User: One arginine stands out on this target's face: it has two tyrosines for company and lies within reach of a nanobody's second loop. The target is a YbjN domain-containing protein from Bacteroidota, perhaps only one domain of it. I'd like to work out what a binder needs here. These are the sequences, each numbered straight along the chain.
Target: MKKYILVPILLLVMGSVFAQTKPKPTVKKAVPELQKLFTGSGLPYKMVNDSVAVIPYEGENIASYQVIVQKISDLYIVYTNLTEALPGKIDDTKYKFLLQQNDYFDVVKIGMSADDNTVYVRADVYKAGITTALLARIIKQVANVTNIIGGDLK
Starting nanobody: EVQLVESGGGLVQPGGSLRLSCAASGRTSGILSMGWFRQAPGQEREFVALILWLVGVADYSDSAKGRFTISRDNAKNTVYLQMNSLKPEDTGVYFCAADDLDLSDNSYWGQGTQVTVSS

Structure prediction before any mutation:
Amino acid sequence: MKKYILVPILLLVMGSVFAQTKPKPTVKKAVPELQKLFTGSGLPYKMVNDSVAVIPYEGENIASYQVIVQKISDLYIVYTNLTEALPGKIDDTKYKFLLQQNDYFDVVKIGMSADDNTVYVRADVYKAGITTALLARIIKQVANVTNIIGGDLK
Amino acid sequence: EVQLVESGGGLVQPGGSLRLSCAASGRTSGILSMGWFRQAPGQEREFVALILWLVGVADYSDSAKGRFTISRDNAKNTVYLQMNSLKPEDTGVYFCAADDLDLSDNSYWGQGTQVTVSS
Repeated sequence: MKKYILVPILLLVMGSVFAQTKPKPTVKKAVPELQKLFTGSGLPYKMVNDSVAVIPYEGENIASYQVIVQKISDLYIVYTNLTEALPGKIDDTKYKFLLQQNDYFDVVKIGMSADDNTVYVRADVYKAGITTALLARIIKQVANVTNIIGGDLK
Repeated sequence: EVQLVESGGGLVQPGGSLRLSCAASGRTSGILSMGWFRQAPGQEREFVALILWLVGVADYSDSAKGRFTISRDNAKNTVYLQMNSLKPEDTGVYFCAADDLDLSDNSYWGQGTQVTVSS
């Protein structure tokens, strides 16, 4: 008698963490809430899943980086990984300078993961009342601050 | 490819506590979030908790809020679930999951760890 090997699922659990755990339907798939905010924005976005979008950027100071938008709870978190965008350029001699930069930028903050000192540029936006125009503006602000800081840290 | 390995499950009395761990290995540089799901026999897998990898923002199901805490250790590529005030309805297999920048419309999953809350 042959024994069947059960392969753990990996299937349609798409959106499980951000959107839902629910199996996704055999019926027409609804456009994700986050994706609707990009319609008409003119941004070259890509949906990673129902709750995550990425927007590639090329800057004068940082040739290639991405802005990530993640839906979580009642927020959209808009951020870049500055440490990854500037490998080897950020150490403890830069932390005071980076903290002081928050005095010059509206809406956007430069922060550091308490866990591993990874530096990010970030803005949090409530989902309630968000519009395509507001989200697009914030994405561009996060990207712009990231590139400016890239120039300052060269 | 990312591999996820859960640990820390077991048998505990109602009101007790457990701490689950999930270690990620392989090509982990693209991880965007990690989280926990659970499945009771005959039931669909349900969301428990999630944490964003870089920025550390967490979210919880209604049943987990106030009792469970998710945390991460990026240096060890590990996420934890501290479960307090456990109830019989928390019984099930707890699965770790990860969303990844390069794995569009899909997630990595672990094999699961059994949690049993019973007197």

Advisor: Everything I can tell you, structures and outcomes alike, comes from computation; nothing has been measured. That arginine is the target's Arg122, and its neighbours are Tyr79 and Tyr120. In the modelled start, the binder's Val55 in CDR2 rests against all three, and its backbone hydrogen-bonds to Arg122. Nearby, the binder's Leu52 covers the target's Gln70, Ile72 and Ile77, while Leu54 covers Tyr79, Asn81, Thr118 and Tyr120. CDR3 runs along the target's Val48 and Asn49. This start is the first parent.

User: If we make S33T, L50N, V55I and D99T together, do we lose predicted affinity?

Advisor: Yes, predicted affinity falls, and by a lot, so the parent stays. In the parent, the binder's Ser33 (CDR1) grazes the target's Gln70, Leu50 (CDR2) grazes Ile72, Val55 covers the arginine and tyrosines, and Asp99 (CDR3) hydrogen-bonds to Asn49. The model finds no trustworthy placement for the variant, so there are no new contacts to compare. L50N may contribute, since it puts a polar side chain beside greasy Ile72, but the four mutations can't be separated.

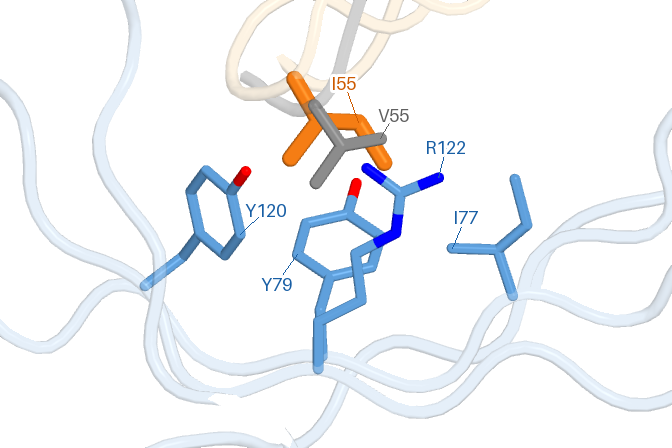
V55I in the binder, with the old side chain gray, the new one orange, and the target's Ile77, Tyr79, Tyr120 and Arg122 in blue. The close-ups each come from a single predicted structure, whose polar contacts are dashed; some don't hold up in repeat predictions, and the text doesn't count them.

User: Same parent, then. Does the set L50V, V55K, L101N and N106K help or hurt in the predictions?

Advisor: Hurts, badly; the parent is unchanged. Leu50 and Val55 sit as before, the binder's Leu101 in CDR3 lightly touches the target's Val48, Val54 and Gln66, and Asn106 has no lasting contact. Again the variant gets no dependable pose. A plausible factor is charge, as V55K brings a positive side chain up to the target's positive Arg122. The other three mutations could matter too.

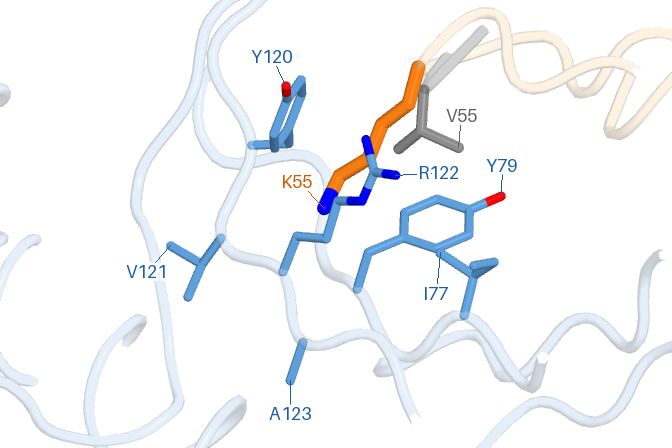
V55K laid onto the earlier design's pose, near the target's Ile77, Tyr79, Tyr120 and Arg122.

User: Is predicted binding to the target preserved in the L52D, L54I variant?

Advisor: No, it's sharply reduced, and the parent holds. These are the two CDR2 leucines, Leu52 over the target's Gln70, Ile72 and Ile77, and Leu54 over Tyr79, Asn81, Thr118 and Tyr120. The model can't place the variant reliably. L52D is the more drastic swap, a charge where a greasy side chain met two isoleucines, so it is the likelier culprit, though this design doesn't prove it.

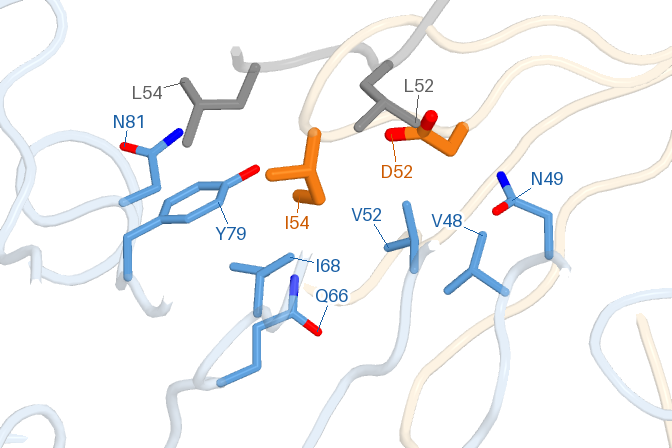
L52D and L54I in the binder's CDR2, with the target's Ile68, Tyr79 and Asn81 among the residues drawn.

User: I would be grateful to learn whether the L32F, L50F, L103D, D105E variant is expected to keep, gain or lose binding to the target.

Advisor: Likely to lose binding, by a wide margin; the parent stays. In the parent, the binder's Leu32 (CDR1) rests on the target's Val52 and its backbone hydrogen-bonds to Gln70. Leu50 grazes Ile72, Leu103 grazes Val48, and Asp105 pairs backbone to backbone with Val48. No credible pose emerges for the variant. Two bulkier aromatic rings may crowd this surface, but that is a guess among four simultaneous changes.

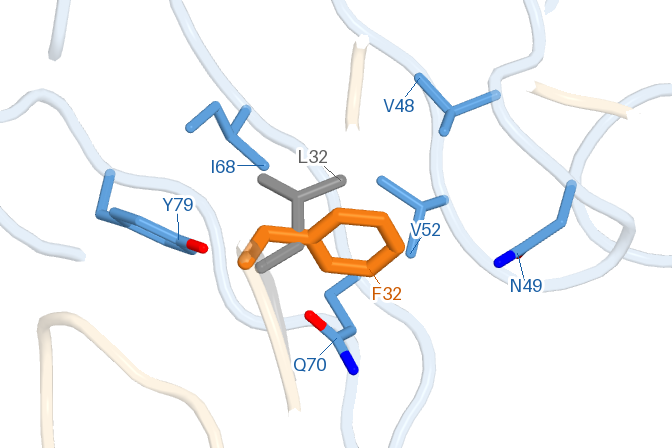
L32F in the binder's CDR1, near the target's Val52, Ile68, Gln70 and Tyr79.

User: Please excuse the basic question, but what do S29V, V55I, D105S and S107T do to predicted affinity for the target?

Advisor: They reduce it, plainly though not drastically, so the parent is kept. This time there is a pose to read, somewhat shifted. Ile55 still covers the target's Tyr79, Tyr120 and Arg122 and adds Ile77, but its backbone bond to Arg122 is gone. Ser105 loses the backbone pairing with Val48, Leu32 loses its bond to Gln70, and Ser104 loses one to Val48's backbone. Positions 29 and 107 make no steady contact before or after. Perhaps the added greasy contact doesn't repay the lost hydrogen bonds.

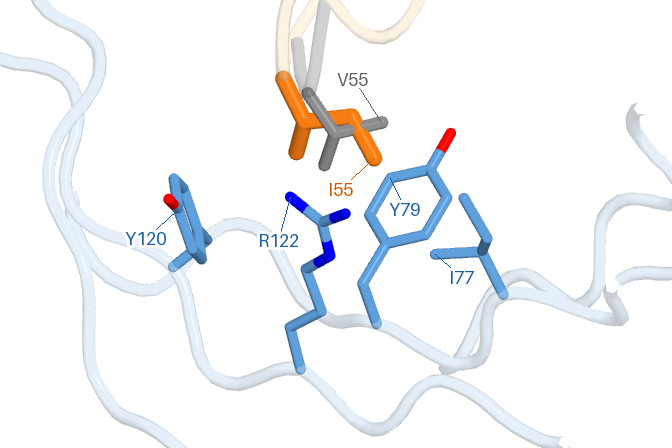
V55I in this design, near the target's Ile77, Tyr79, Tyr120 and Arg122.

User: If we make L54I and L101I, do we lose predicted affinity?

Advisor: No, we gain it, and this design becomes the parent. The contacts tell a mixed story. Ile54 keeps a firm hold only on the target's Tyr79, giving up Asn81, Thr118 and Tyr120. In CDR3, Ile101 now settles against Val54, where Leu101 made only light contacts. Ser104 loses its hydrogen bond to Val48's backbone. The greasy match at 101 may help, but the contacts don't fully explain the gain, and the two mutations came together.

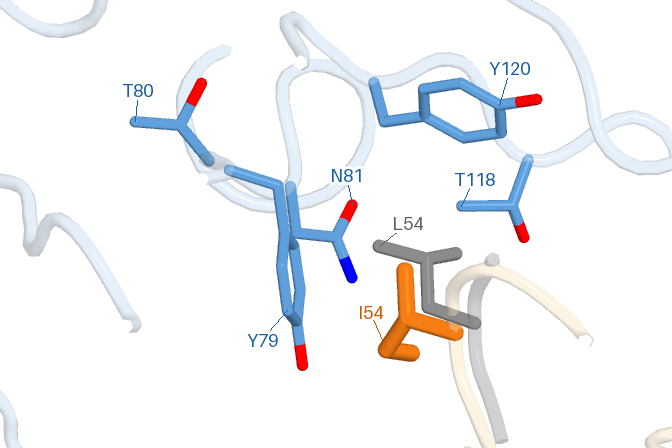
L54I in the binder's CDR2, near the target's Tyr79, Asn81, Thr118 and Tyr120.

User: On that new parent, do G56K, D99T, S104T and D105N help or hurt in the predictions?

Advisor: They help, and the four-mutation design is the next parent. Gly56 in CDR2 touched nothing steadily; Lys56 forms a salt bridge with the target's Asp115. Asn105 keeps the backbone pairing with Val48 while removing a negative charge that sat near the target's Asp50. On the debit side, Thr99 loses Asp99's hydrogen bond to Asn49, and the backbones of Leu32 and Val55 lose theirs to Gln70 and Arg122. Thr104 still makes only light contact. Better charge matching is a reasonable inference, without crediting any single mutation.

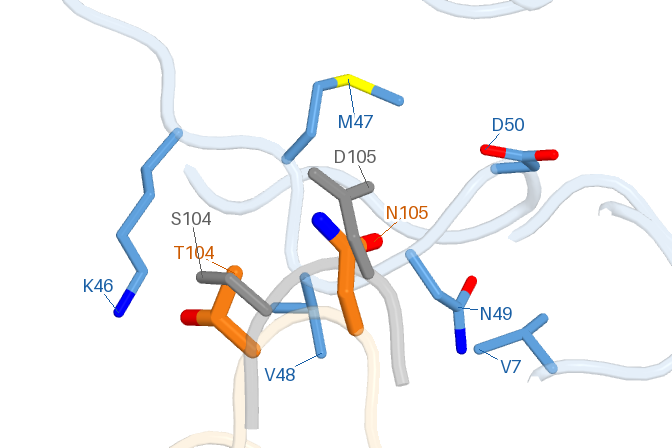
S104T and D105N in the binder's CDR3, near the target's Lys46, Met47, Val48 and Asp50.

User: Arg122 is positive, so an acid opposite it sounds natural. Is predicted binding preserved in the V55E, V57I variant?

Advisor: No, it's heavily reduced, and the parent stays. Glu55 does form a salt bridge with the target's Arg122, but it gives up Val55's contacts with Tyr79 and Tyr120. Ile57 keeps Ile72 and loses Ile77. The pose shifts, and the binder's framework Arg72 drops its hydrogen bond to Ser113. It seems one salt bridge doesn't make up for lost greasy contact with the tyrosines, although V57I may share the blame.

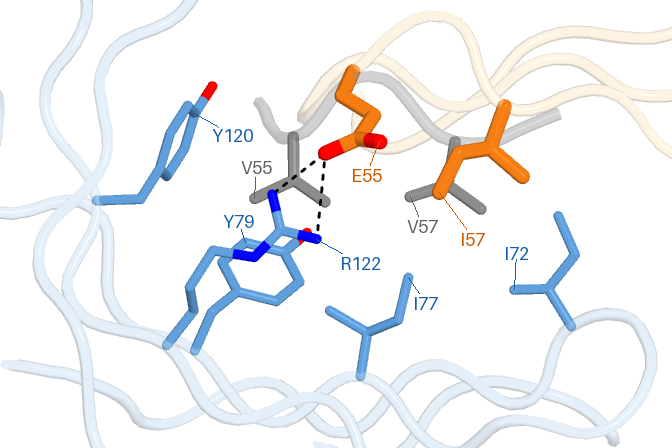
V55E and V57I in the binder's CDR2, near the target's Ile72, Ile77, Tyr79, Tyr120 and Arg122.

User: I'd like to learn whether the V57A, D100T variant is expected to keep, gain or lose binding.

Advisor: Likely to gain binding, so it becomes the parent. Locally that looks odd, since Ala57 only skims the target's Ile72, Ile77 and Arg122, where Val57 sat firmly on the two isoleucines. Thr100 in CDR3 brushes Val48 just as Asp100 did. The benefits appear elsewhere as the pose shifts: Lys56's backbone now bonds to Arg122, and Leu103 settles on Lys46 and Val48. Asn105's backbone pairing with Val48 is lost. The smaller alanine may permit that shift, but D100T came with it.

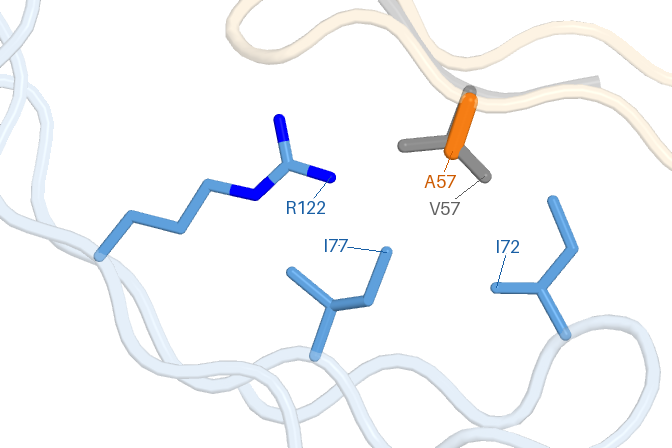
V57A in the binder's CDR2, near the target's Ile72, Ile77 and Arg122.

User: What do L32I and D59N do to predicted affinity on this parent?

Advisor: They reduce it, a plain loss, and the parent is kept. Ile32 actually sits more firmly on the target's Val52 than Leu32 did. At the end of CDR2, Asn59 still rests against Ile72 and Ser73, but the hydrogen bond from Asp59's side chain to Ser73's backbone disappears, as does Lys56's backbone bond to Arg122. Losing the acid's hydrogen bond is the likeliest reason, though L32I can't be cleared.

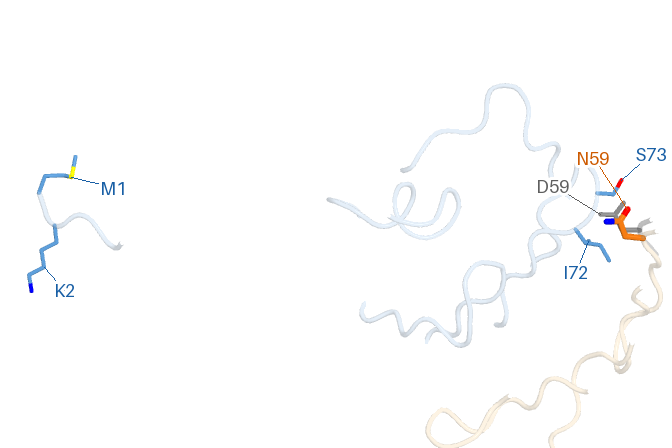
D59N in the binder's CDR2, near the target's Ile72 and Ser73.

User: If we make T100R and D102Q in CDR3, do we lose predicted affinity?

Advisor: Yes, predicted affinity falls a long way, and the parent stays. Both parent residues only brush the target's Val48. Arg100 does the same, while Gln102 gains a backbone hydrogen bond to Lys46. Thr99 also gains a bond to Asn49. Against that, Lys56's backbone loses Arg122, Leu103 loses Lys46, and the framework's Asn74 loses Asp115. The swap makes the loop more positive near the target's Lys46, which may hurt, but the contacts don't account for so large a drop.

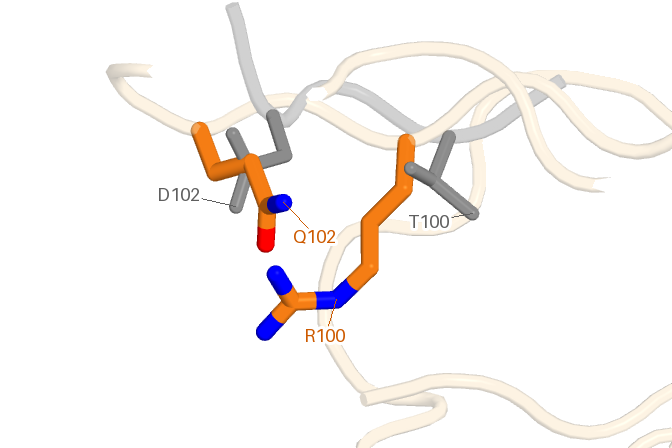
T100R and D102Q in the binder's CDR3, with no target residue close enough to be drawn.

User: Do I54L and I101L, which restore the original leucines, help or hurt in the predictions?

Advisor: They hurt, severely; the parent keeps its isoleucines. Leu54 regains the target's Thr118 and Tyr120 alongside Tyr79 and Asn81, so more contact here does not mean a better design. Leu101 slips from firm contact with Val54 and Ile68 to light touches. Hydrogen bonds vanish too: Lys56's backbone to Arg122, Arg72 to Ser113, and Asn74 to Asp116. The isoleucines' shape may suit this arrangement better, at least as a pair.

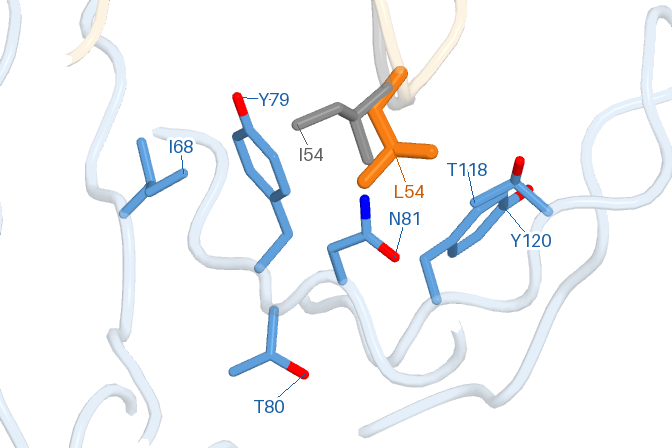
I54L in the binder's CDR2, near the target's Ile68, Tyr79, Asn81, Thr118 and Tyr120.

User: Is predicted binding preserved with I54T, V55D, A57V and D59N?

Advisor: No, it's greatly reduced, and the parent stands. The binder lands in a different pose altogether. Thr54 only skims the target's Lys46 and Val54, Asp55 has no steady contact, Val57 brushes Ser64, and Asn59 brushes Pro87. The parent's hold on Tyr79, Tyr120, Arg122 and Ser73 is gone. Replacing two greasy side chains with a polar and a charged one probably weakens the original fit, but four mutations moved at once.

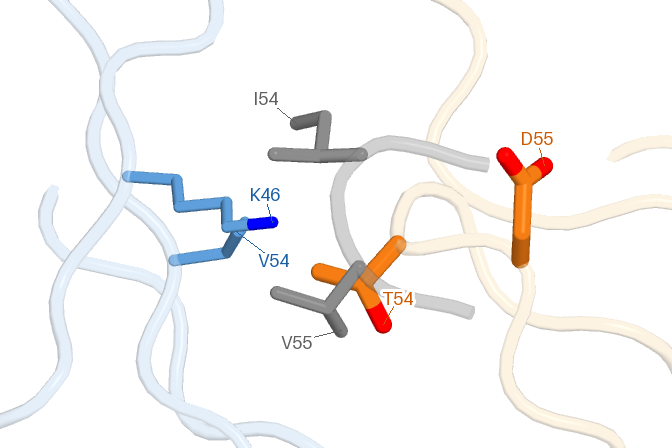
I54T and V55D, with the old binder laid onto the new pose, near the target's Lys46 and Val54.

User: Is the L52I, V55H variant expected to keep, gain or lose binding?

Advisor: Likely to lose binding, and heavily, so the parent remains. Ile52 still covers the target's Gln70 and Ile72. His55 reaches Ile77 and Arg122 and hydrogen-bonds to Asp124, but leaves Tyr79 and Tyr120. Ile54 picks up Tyr120 and a backbone bond to Arg122, while Lys56's backbone bond to Arg122 and Arg72's bond to Ser113 are lost. A polar ring may simply be a poorer partner for the tyrosines than valine, though L52I is not excluded.

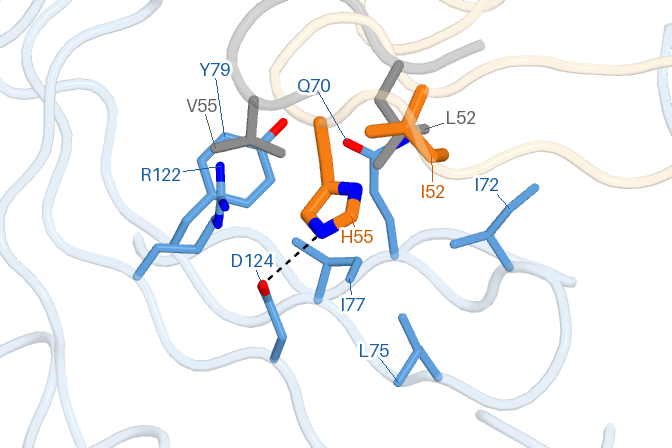
L52I and V55H in the binder's CDR2, near the target's Gln70, Ile72, Ile77, Arg122 and Asp124.

User: And what do V55A and T99I do to predicted affinity?

Advisor: They reduce it, by a large margin, and the parent is unchanged. Ala55 only skims the target's Arg122 and no longer reaches the tyrosines. Ile99 touches Val48 and Asn49 as lightly as Thr99 did. Leu52 gains Ile77, Ile54 gains Tyr120 and Ala57 gains Ile72, yet the bonds from Lys56's backbone to Arg122 and from Arg72 to Ser113 go. Alanine is probably too small to fill valine's place, with T99I a lesser suspect.

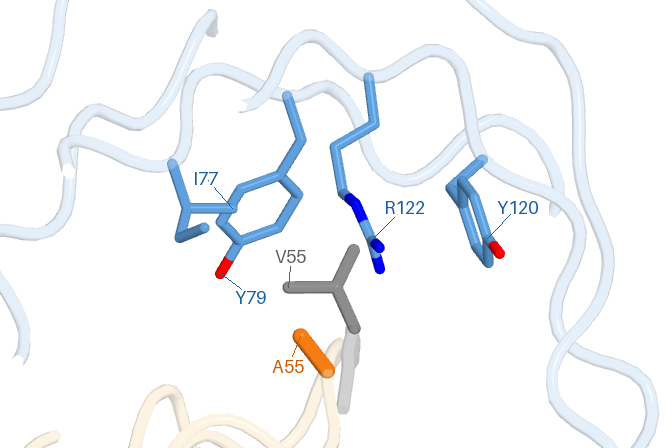
V55A in the binder's CDR2, near the target's Ile77, Tyr79, Tyr120 and Arg122.

User: Which sequence does that leave on top?

Advisor: The parent that gained V57A and D100T. It also carries L54I, L101I, G56K, D99T, S104T and D105N, and it is predicted to be far better than the start.
Best design: EVQLVESGGGLVQPGGSLRLSCAASGRTSGILSMGWFRQAPGQEREFVALILWIVKAADYSDSAKGRFTISRDNAKNTVYLQMNSLKPEDTGVYFCAATTIDLTNNSYWGQGTQVTVSS

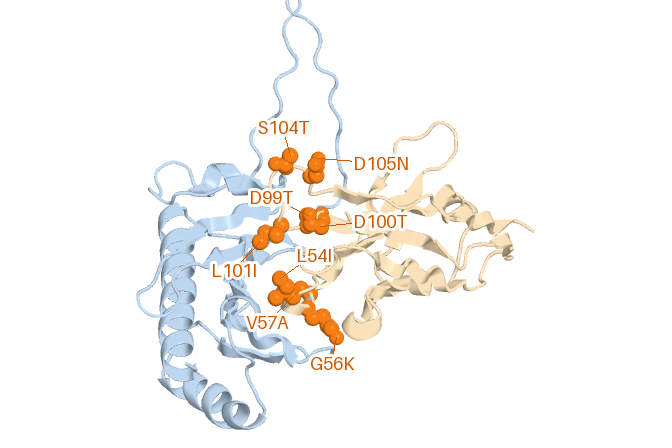
The whole complex, target pale blue and binder pale orange, with the side chains that differ from the start as orange spheres.

User: So what does this target want from a binder?

Advisor: The predictions favor a greasy CDR2 with charges at its edges. Position 55 faces the target's Tyr79, Tyr120 and Arg122, and valine is the one to keep: every design that replaced it, with isoleucine, lysine, glutamate, aspartate, histidine or alanine, ranked lower, though always alongside other mutations. Keep leucine at 52 over Gln70 and Ile72, and avoid a charge there.

Isoleucines at 54 and 101 are favored as a pair; their separate shares are unknown. A small alanine at 57 looks suitable, while the bulkier isoleucine appeared only in a losing design. At the edges, Lys56 meets the target's Asp115, and Asp59 holds Ser73's backbone. Both designs with asparagine at 59 fared worse.

In the framework, keep Arg72 near Ser113 and Asp115, and Asn74 near Asp115 and Asp116. In CDR3, keep Leu103 on Lys46 and Val48, and Asn106, whose side chain bonds to Val48's backbone. Asn105 avoids a negative charge near Asp50. Be wary of adding positive charge near Lys46 or Arg122. And don't judge a mutation by its contact count alone: several losing designs gained contacts.